Mutating a nanobody against a GUN4-like domain-containing protein

The target is a GUN4-like domain-containing protein: MIEDIKYSAFDEQAVKDILRKCWSLESSSSWTEENPASGQCNVTALVVQDNFGGEILKTLVNETWHFYNFIRGKRYDLTVDQFKVPPNYDDFPANREEAFTGINRTQYAYLSSRFDREYSQR

The starting nanobody, numbered sequentially like the target, is: QVQLVESGGGLVQAGGSLRLSCAASGFTTSTYKVNWFRRAPGKEREFVAAIFPQEDITFYTDSVQGRFTISRDHAKNTVSLQMNSLRPEDTAVYYCAAFDLEITGASYYWGQGTRVTVSA

Backbone model:
């Protein structure tokens, strides 16, 4: 059996390129063509954690929690491009329950399945 | 110990139906996302459908939307793919794959596949 096909080494740029193809109004109501990462941090942190492991971290950005990933000792904010200025990262611990706050399971399932489709084609 | 076994493939005429089954052993599927993938002759493996645990939320690739239905039977520990209105382009080996959402960074477990041939 092939057990590790999905969990190869984490390649940040490859994953970002895939995510840009996956993000849509179905994964966040804030999505636009000009800012496809807008509002995607929760669903993205969850899907990335599912596929590559690690922890979810959070920081405050304009009084709203911003979620991102910590994988094998390194921080990765895959939705940083939604911001004009990169945030200050406080690296507070977070969990999946917190990341689900403000999104629904349909938004998460959409991004998870789109990622599966796009990543498997590579 | 963990196994997935697909069944239900065969030869069918265009417009017909088939029901594929994916039987899991060595684990219960309650926390698993289960996908169907397919590989047509000479082509890359492609995503077909997924079913998510707890709420059984489903997702389908565009070419099968409205024709295929994925479902889960918790009592039998199986996932099924009902394929209606089959077309010759649905010809492929179909694989089920399971992923434990409670173990982040886990790999998919794959079945051996079942062949579906749709004749014109």
């Amino acid at each position: 059996m092939i057990e590790d096909i999905k969990y190869s080494a984490f390649d940040e740029q490859a994953v970002k390129d895939i995510l840009r193809k996956c993000w849509s109004l179905e994964s966040s109501s804030s999505w636009t063509e000009e800012n496809p990462a807008s509002g995607q941090c929760n669903v993205t942190a969850l899907v990335v954690q599912d596929n590559f492991g690690g922890e979810i971290l959070k920081t405050l950005v304009n009084e709203t929690w911003h979620f991102y990933n910590f994988i094998r000792g390194k921080r990765y904010d895959l939705t940083v491009d939604q911001f004009k200025v990169p945030p200050n990262y406080d690296d507070f611990p977070a969990n999946r329950e917190e990341a689900f706050t403000g999104i629904n399971r349909t938004q998460y399932a959409y991004l998870s399945s789109r990622f599966d489709r796009e990543y498997s084609q590579r | 110990q963990v196994q997935l076994v697909e069944s239900g493939g065969g030869l069918v005429q265009a417009g017909g139906s088939l029901r594929l089954s994916c039987a899991a052993s060595g684990f219960t599927t309650s926390t698993y996302k289960v996908n169907w993938f397919r590989r047509a002759p000479g082509k890359e493996r492609e995503f077909v459908a997924a079913i998510f645990p707890q709420e059984d939320i489903t997702f389908y690739t565009d070419s099968v939307q409205g024709r295929f239905t994925i479902s889960r039977d918790h009592a039998k520990n199986t996932v099924s793919l009902q394929m209606n209105s089959l077309r010759p382009e649905d010809t492929a080996v179909y694989y089920c794959a399971a992923f434990d959402l409670e173990i982040t960074g886990a790999s998919y477990y794959w079945g051996q596949g079942t062949r579906v041939t749709v004749s014109a």

All structures and binding effects described here are predicted by computation rather than measured.

The binder's Tyr109, in CDR3, has no steady contact with the target, so what does Tyr109→Leu do? The variant ranks about level with the start and is not kept. Leucine finds no lasting partner either, which probably explains the tie.

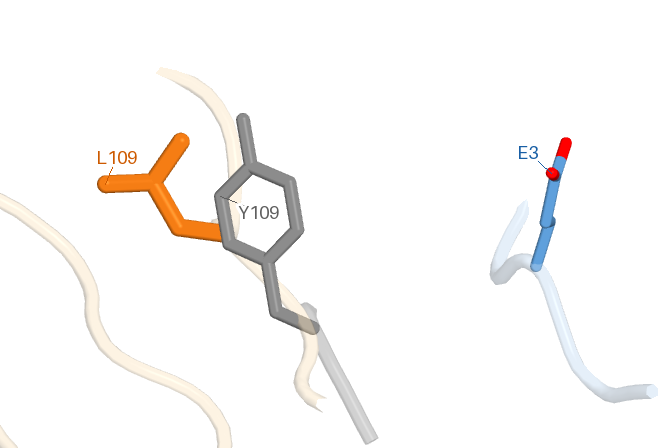
Tyr109→Leu near target Glu3, with the old side chain gray, the new one orange and target residues blue. The close-ups each come from a single predicted structure, whose polar contacts are dashed; some don't hold up in repeat predictions, and the text doesn't count them.

Nearby, binder Ser107 rests against target Glu3. How does Ser107→Ala fare? Predicted binding is essentially unchanged, and serine stays. Alanine only grazes target Glu3 and Asp4. Binder Trp110 gains a backbone hydrogen bond with target Met1 while binder Ile57 leaves target Ala109, changes that may offset each other.

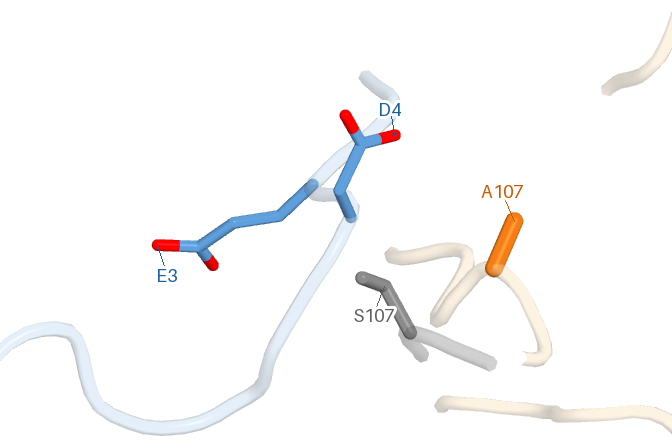
Ser107→Ala near target Glu3 and Asp4, with the old binder laid onto the new pose.

What about Ser107→Thr, which adds a methyl group to that serine beside Glu3? The rank again holds, and the start remains the best design so far. Threonine lies against target Asp4, and binder Ile57 again loses target Ala109. These contacts seem to matter little.

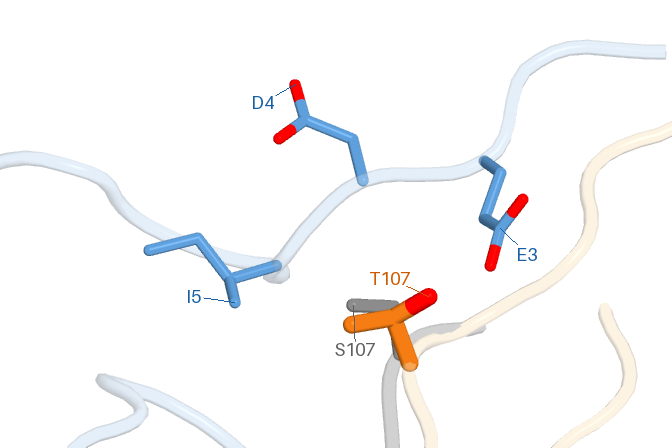
Ser107→Thr near target Glu3, Asp4 and Ile5, with the old binder laid onto the new pose.

Binder Thr104, also in CDR3, touches target Gln49. What follows from Thr104→Pro? This step is predicted to improve binding and is carried forward. Proline keeps the contact, and binder Gly105 gains a backbone-to-backbone hydrogen bond with Gln49. Proline's ring restricts the backbone, so it may hold the loop in a shape suited to that bond.

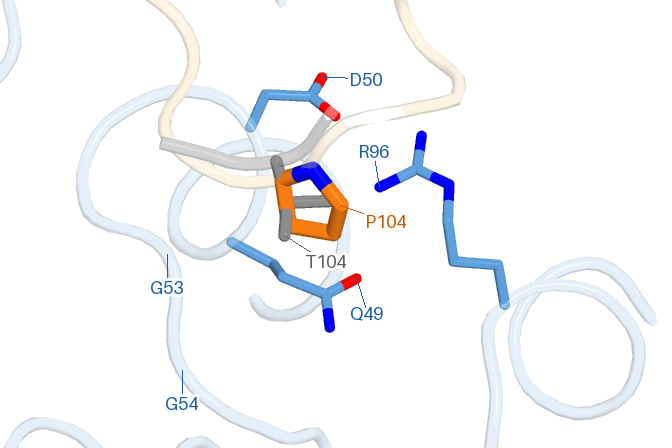
Thr104→Pro with target Gln49, Asp50, Gly53, Gly54 and Arg96.

In this new design, binder Ser107 leans on target Lys6 and hydrogen-bonds to its backbone. What does Ser107→Val do here? It ranks far lower and is dropped. Valine and binder Tyr109 meet target Glu3, and binder Tyr108 forms a backbone hydrogen bond with target Asp4, but Pro104 and Gly105 both lose their hold on target Gln49. The loop appears to trade a valuable anchor for poorer ones. Branching alone is a doubtful cause, since threonine is tolerated in the starting design.

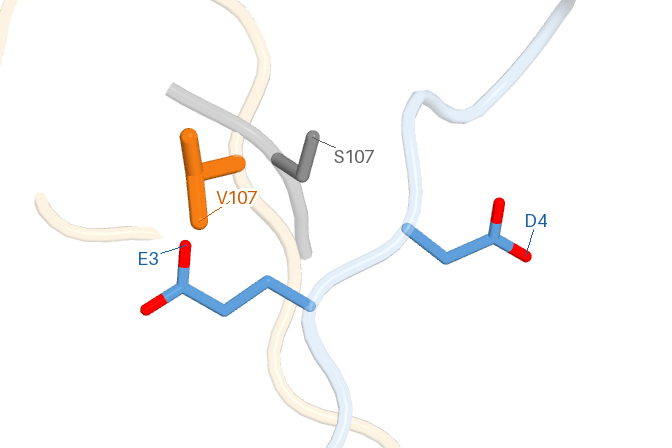
Ser107→Val near target Glu3 and Asp4, with the old binder laid onto the new pose.

In CDR2, binder Phe52 covers Tyr108, Ala109 and Ser112 on a target helix. What happens with the polar replacement Phe52→Gln? The variant is a far poorer predicted binder and is set aside. It cannot be placed reliably on the target, so its contacts are unknown. Glutamine probably cannot replace the ring's broad nonpolar surface.

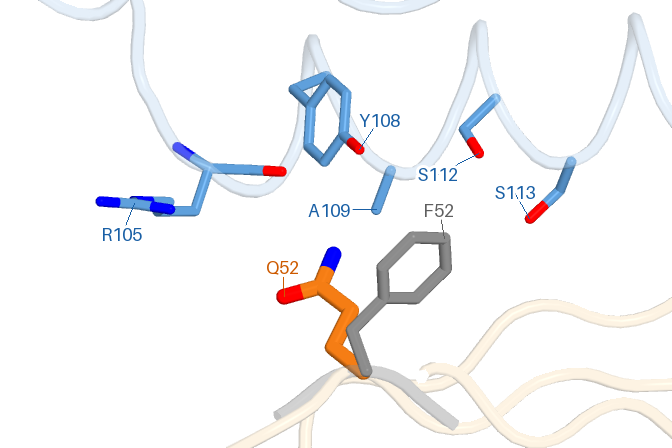
Phe52→Gln laid onto the earlier pose, with target Arg105, Tyr108, Ala109, Ser112 and Ser113.

And Phe52→Lys, which offers the same helical patch a long, charged chain? This is predicted to weaken binding greatly, so phenylalanine stays. Again no dependable arrangement emerges. Both results suggest that the patch favors a hydrophobic group over a flexible polar one.

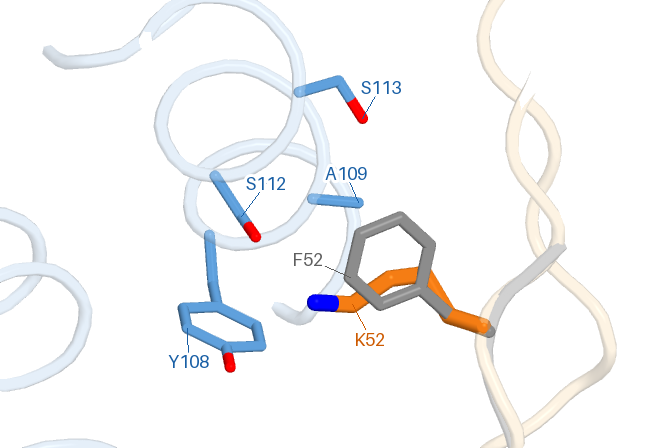
Phe52→Lys laid onto the earlier pose, with target Tyr108, Ala109, Ser112 and Ser113.

Binder Pro104 sits against target Gln49. How does a different ring, Pro104→His, compare? It ranks lower, and proline is retained. Histidine still touches Gln49, and binder Ser107 adds a contact with target Asp4. The contacts do not explain the decline, though losing proline's backbone restraint might.

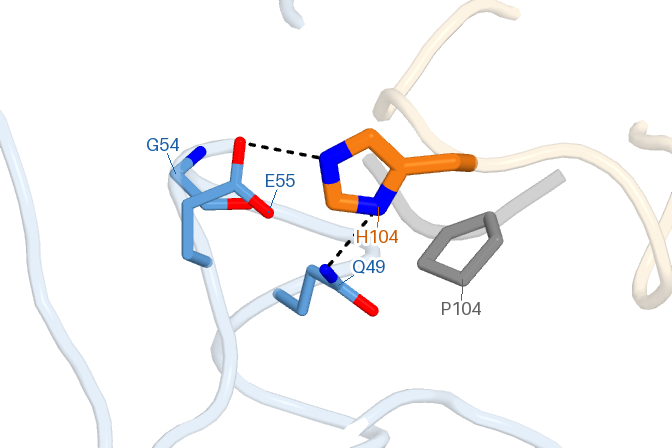
Pro104→His near target Gln49, Gly54 and Glu55, with the old binder laid onto the new pose.

Binder Phe59, in CDR2, contacts target Tyr110 and Ser113. What comes of Phe59→Ile? The mutation is predicted to stabilize the complex and joins the best design so far. Isoleucine keeps both partners and also reaches target Ala109, so its compact, branched shape may fit the helix more closely.

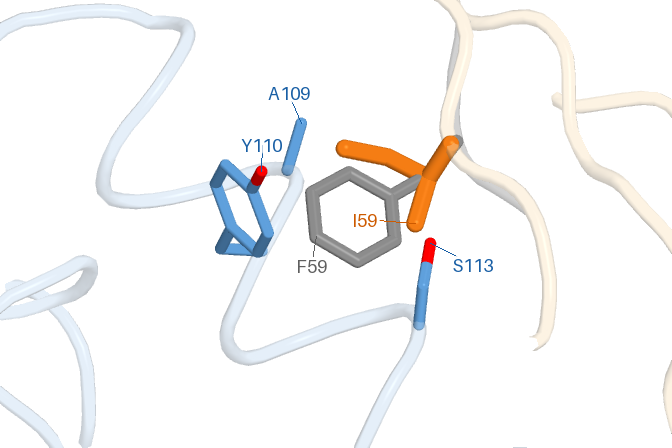
Phe59→Ile with target Ala109, Tyr110 and Ser113.

Binder Leu101, in CDR3, only brushes target Asp50, Arg96 and Tyr108. Does Leu101→Lys make a difference? It ranks far lower and is discarded. With no trustworthy placement, the cause is uncertain. A positive charge near Arg96 may be unfavorable despite the nearby Asp50, or leucine may help shape the loop.

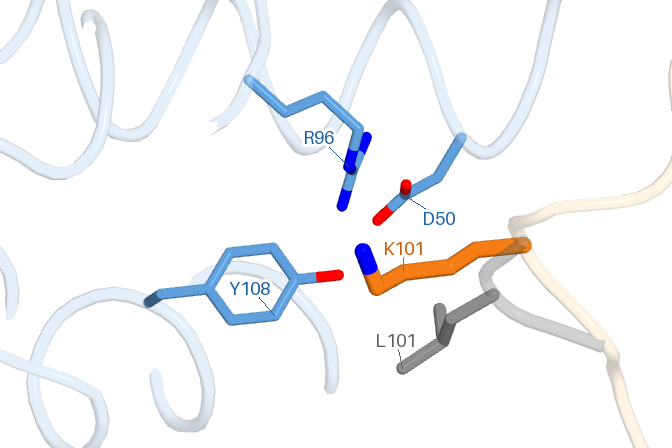
Leu101→Lys laid onto the earlier pose, with target Asp50, Arg96 and Tyr108.

Binder Tyr109 now touches target Met1. What is the effect of Tyr109→Pro? It is predicted to impair binding, so tyrosine remains. Proline scarcely reaches target Ile2, binder Phe99 loses target Asp50, and binder Tyr108 loses its hydrogen bond to target Asp116. Since leucine is tolerated here in the starting design, a distorted backbone is a likelier cause than the missing aromatic ring.

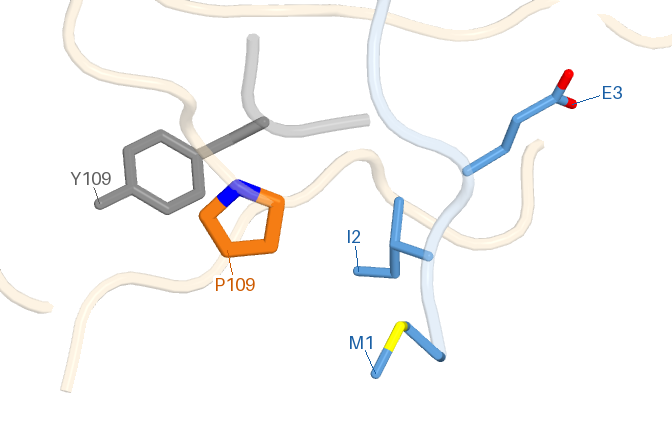
Tyr109→Pro with target Met1, Ile2 and Glu3.

Binder Phe99, in CDR3, lies against target Asp50. Where does Phe99→Lys rank? It ranks higher and becomes part of the best design so far. Lysine hydrogen-bonds to target Asn51, while binder Pro104 gains contact with target Gly53 and binder Tyr108 settles against target Asp116. A positively charged hydrogen-bond donor plausibly suits this polar, acidic patch better than a nonpolar ring.

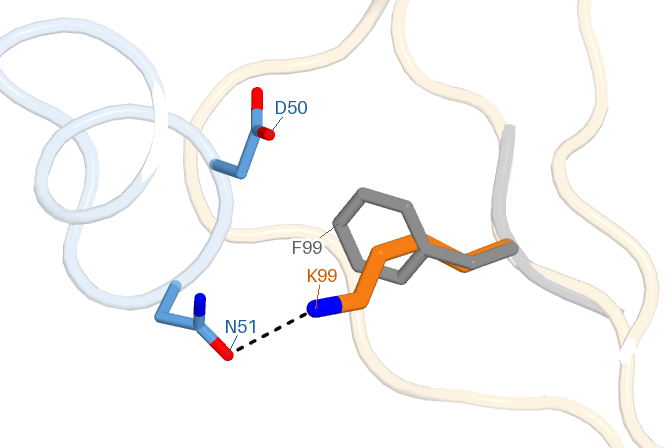
Phe99→Lys with target Asp50 and Asn51.

With binder Pro104 now touching target Gln49 and Gly53, what does Pro104→Asn bring? The result is a poorer predicted binder, which is not kept. Asparagine holds only Gln49, and binder Leu101 loses a contact it has by now made with target Tyr108. Like threonine and histidine, asparagine probably leaves the loop too free.

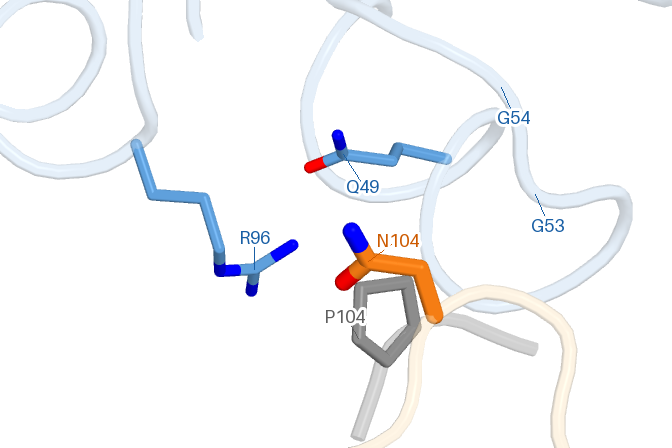
Pro104→Asn with target Gln49, Gly53, Gly54 and Arg96.

Binder Glu102, in CDR3, has no regular partner on the target. What if Glu102→Ala removes its charge? Predicted binding stays about the same, and glutamate is retained. Alanine makes no steady contact either, suggesting that this side chain contributes little.

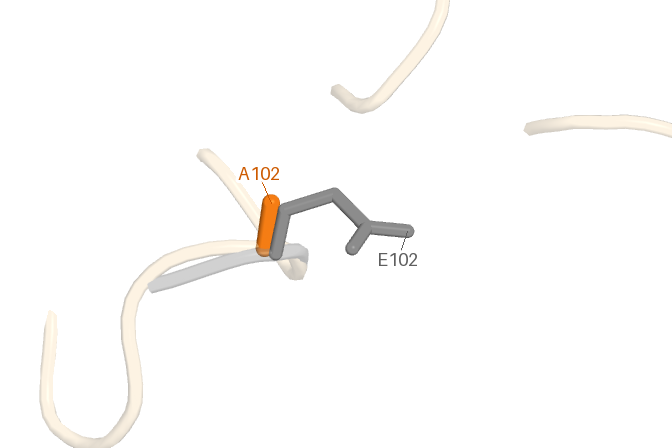
Glu102→Ala, with no target residue close enough to be drawn.

Binder Ser107 has no lasting target contact in the best design so far. What happens when Ser107→Gly removes its side chain? The rank hardly moves, and serine stays. Glycine also lacks a steady partner. Binder Leu101 slips off target Tyr108, so that contact alone appears dispensable.

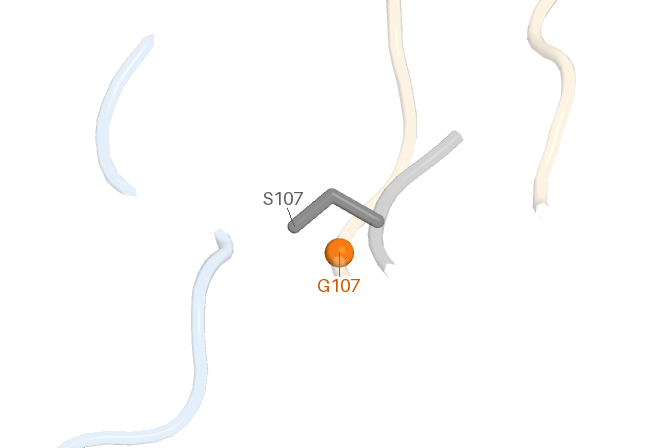
Ser107→Gly, with no target residue close enough to be drawn.

Binder Ile57, in CDR2, nestles against target Arg105 and Thr106. How does the larger side chain of Ile57→Tyr fare? It is predicted to destabilize the complex severely and is rejected. Tyrosine only skims Thr106. Binder Lys99 gains a hydrogen bond to the backbone of target Asp50, but binder Leu101 and Pro104 lose target Tyr108 and Gly53, respectively. The ring may fit poorly and shift the binder enough to disturb CDR3.

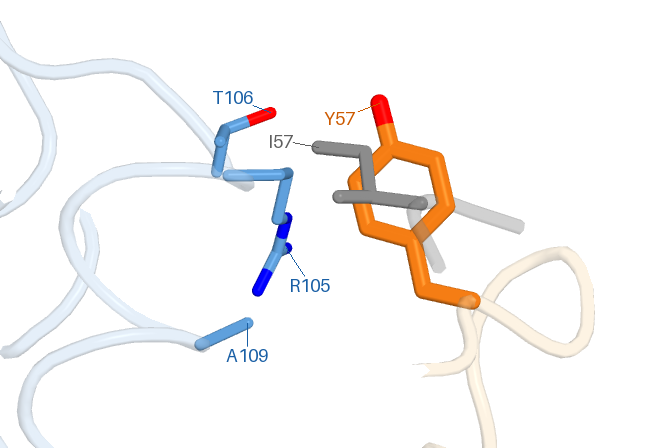
Ile57→Tyr with target Arg105, Thr106 and Ala109.

The best design overall carries Phe59→Ile/Phe99→Lys/Thr104→Pro, ranks far higher than the start and has a confidently predicted interface: QVQLVESGGGLVQAGGSLRLSCAASGFTTSTYKVNWFRRAPGKEREFVAAIFPQEDITIYTDSVQGRFTISRDHAKNTVSLQMNSLRPEDTAVYYCAAKDLEIPGASYYWGQGTRVTVSA

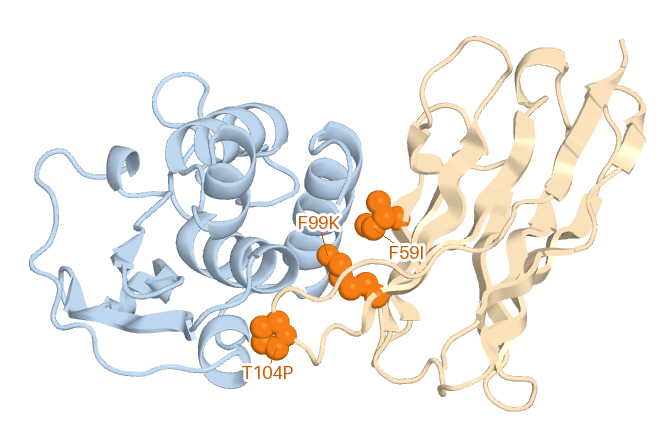
The final complex, with the target pale blue, the binder pale orange and the side chains that differ from the start as orange spheres.

What, then, does this target want from a binder? Along its helix from Arg105 to Ser113, the predictions favor well-fitted hydrophobic side chains in CDR2: phenylalanine at binder position 52 and isoleucine at 57 and 59. Beside them, binder Gln54 hydrogen-bonds to target Arg105, and framework Phe47 covers target Ser113 and Arg117. Target Asp116 takes a salt bridge from binder Lys33 and hydrogen bonds from binder Asn35 and Tyr108, although no step tests these supporting residues directly.

Around target Gln49 to Gly53, the predictions favor lysine as a hydrogen-bond donor at binder position 99, leucine over lysine at 101, and proline at 104, next to where binder Gly105 pairs with the backbone of target Gln49 and Asp50. Binder position 102 tolerates alanine, and 107 accepts several small residues without gain. The predictions disfavor flexible polar side chains at binder position 52, a bulky ring at 57, replacing the proline at 104, valine at 107 and proline at 109.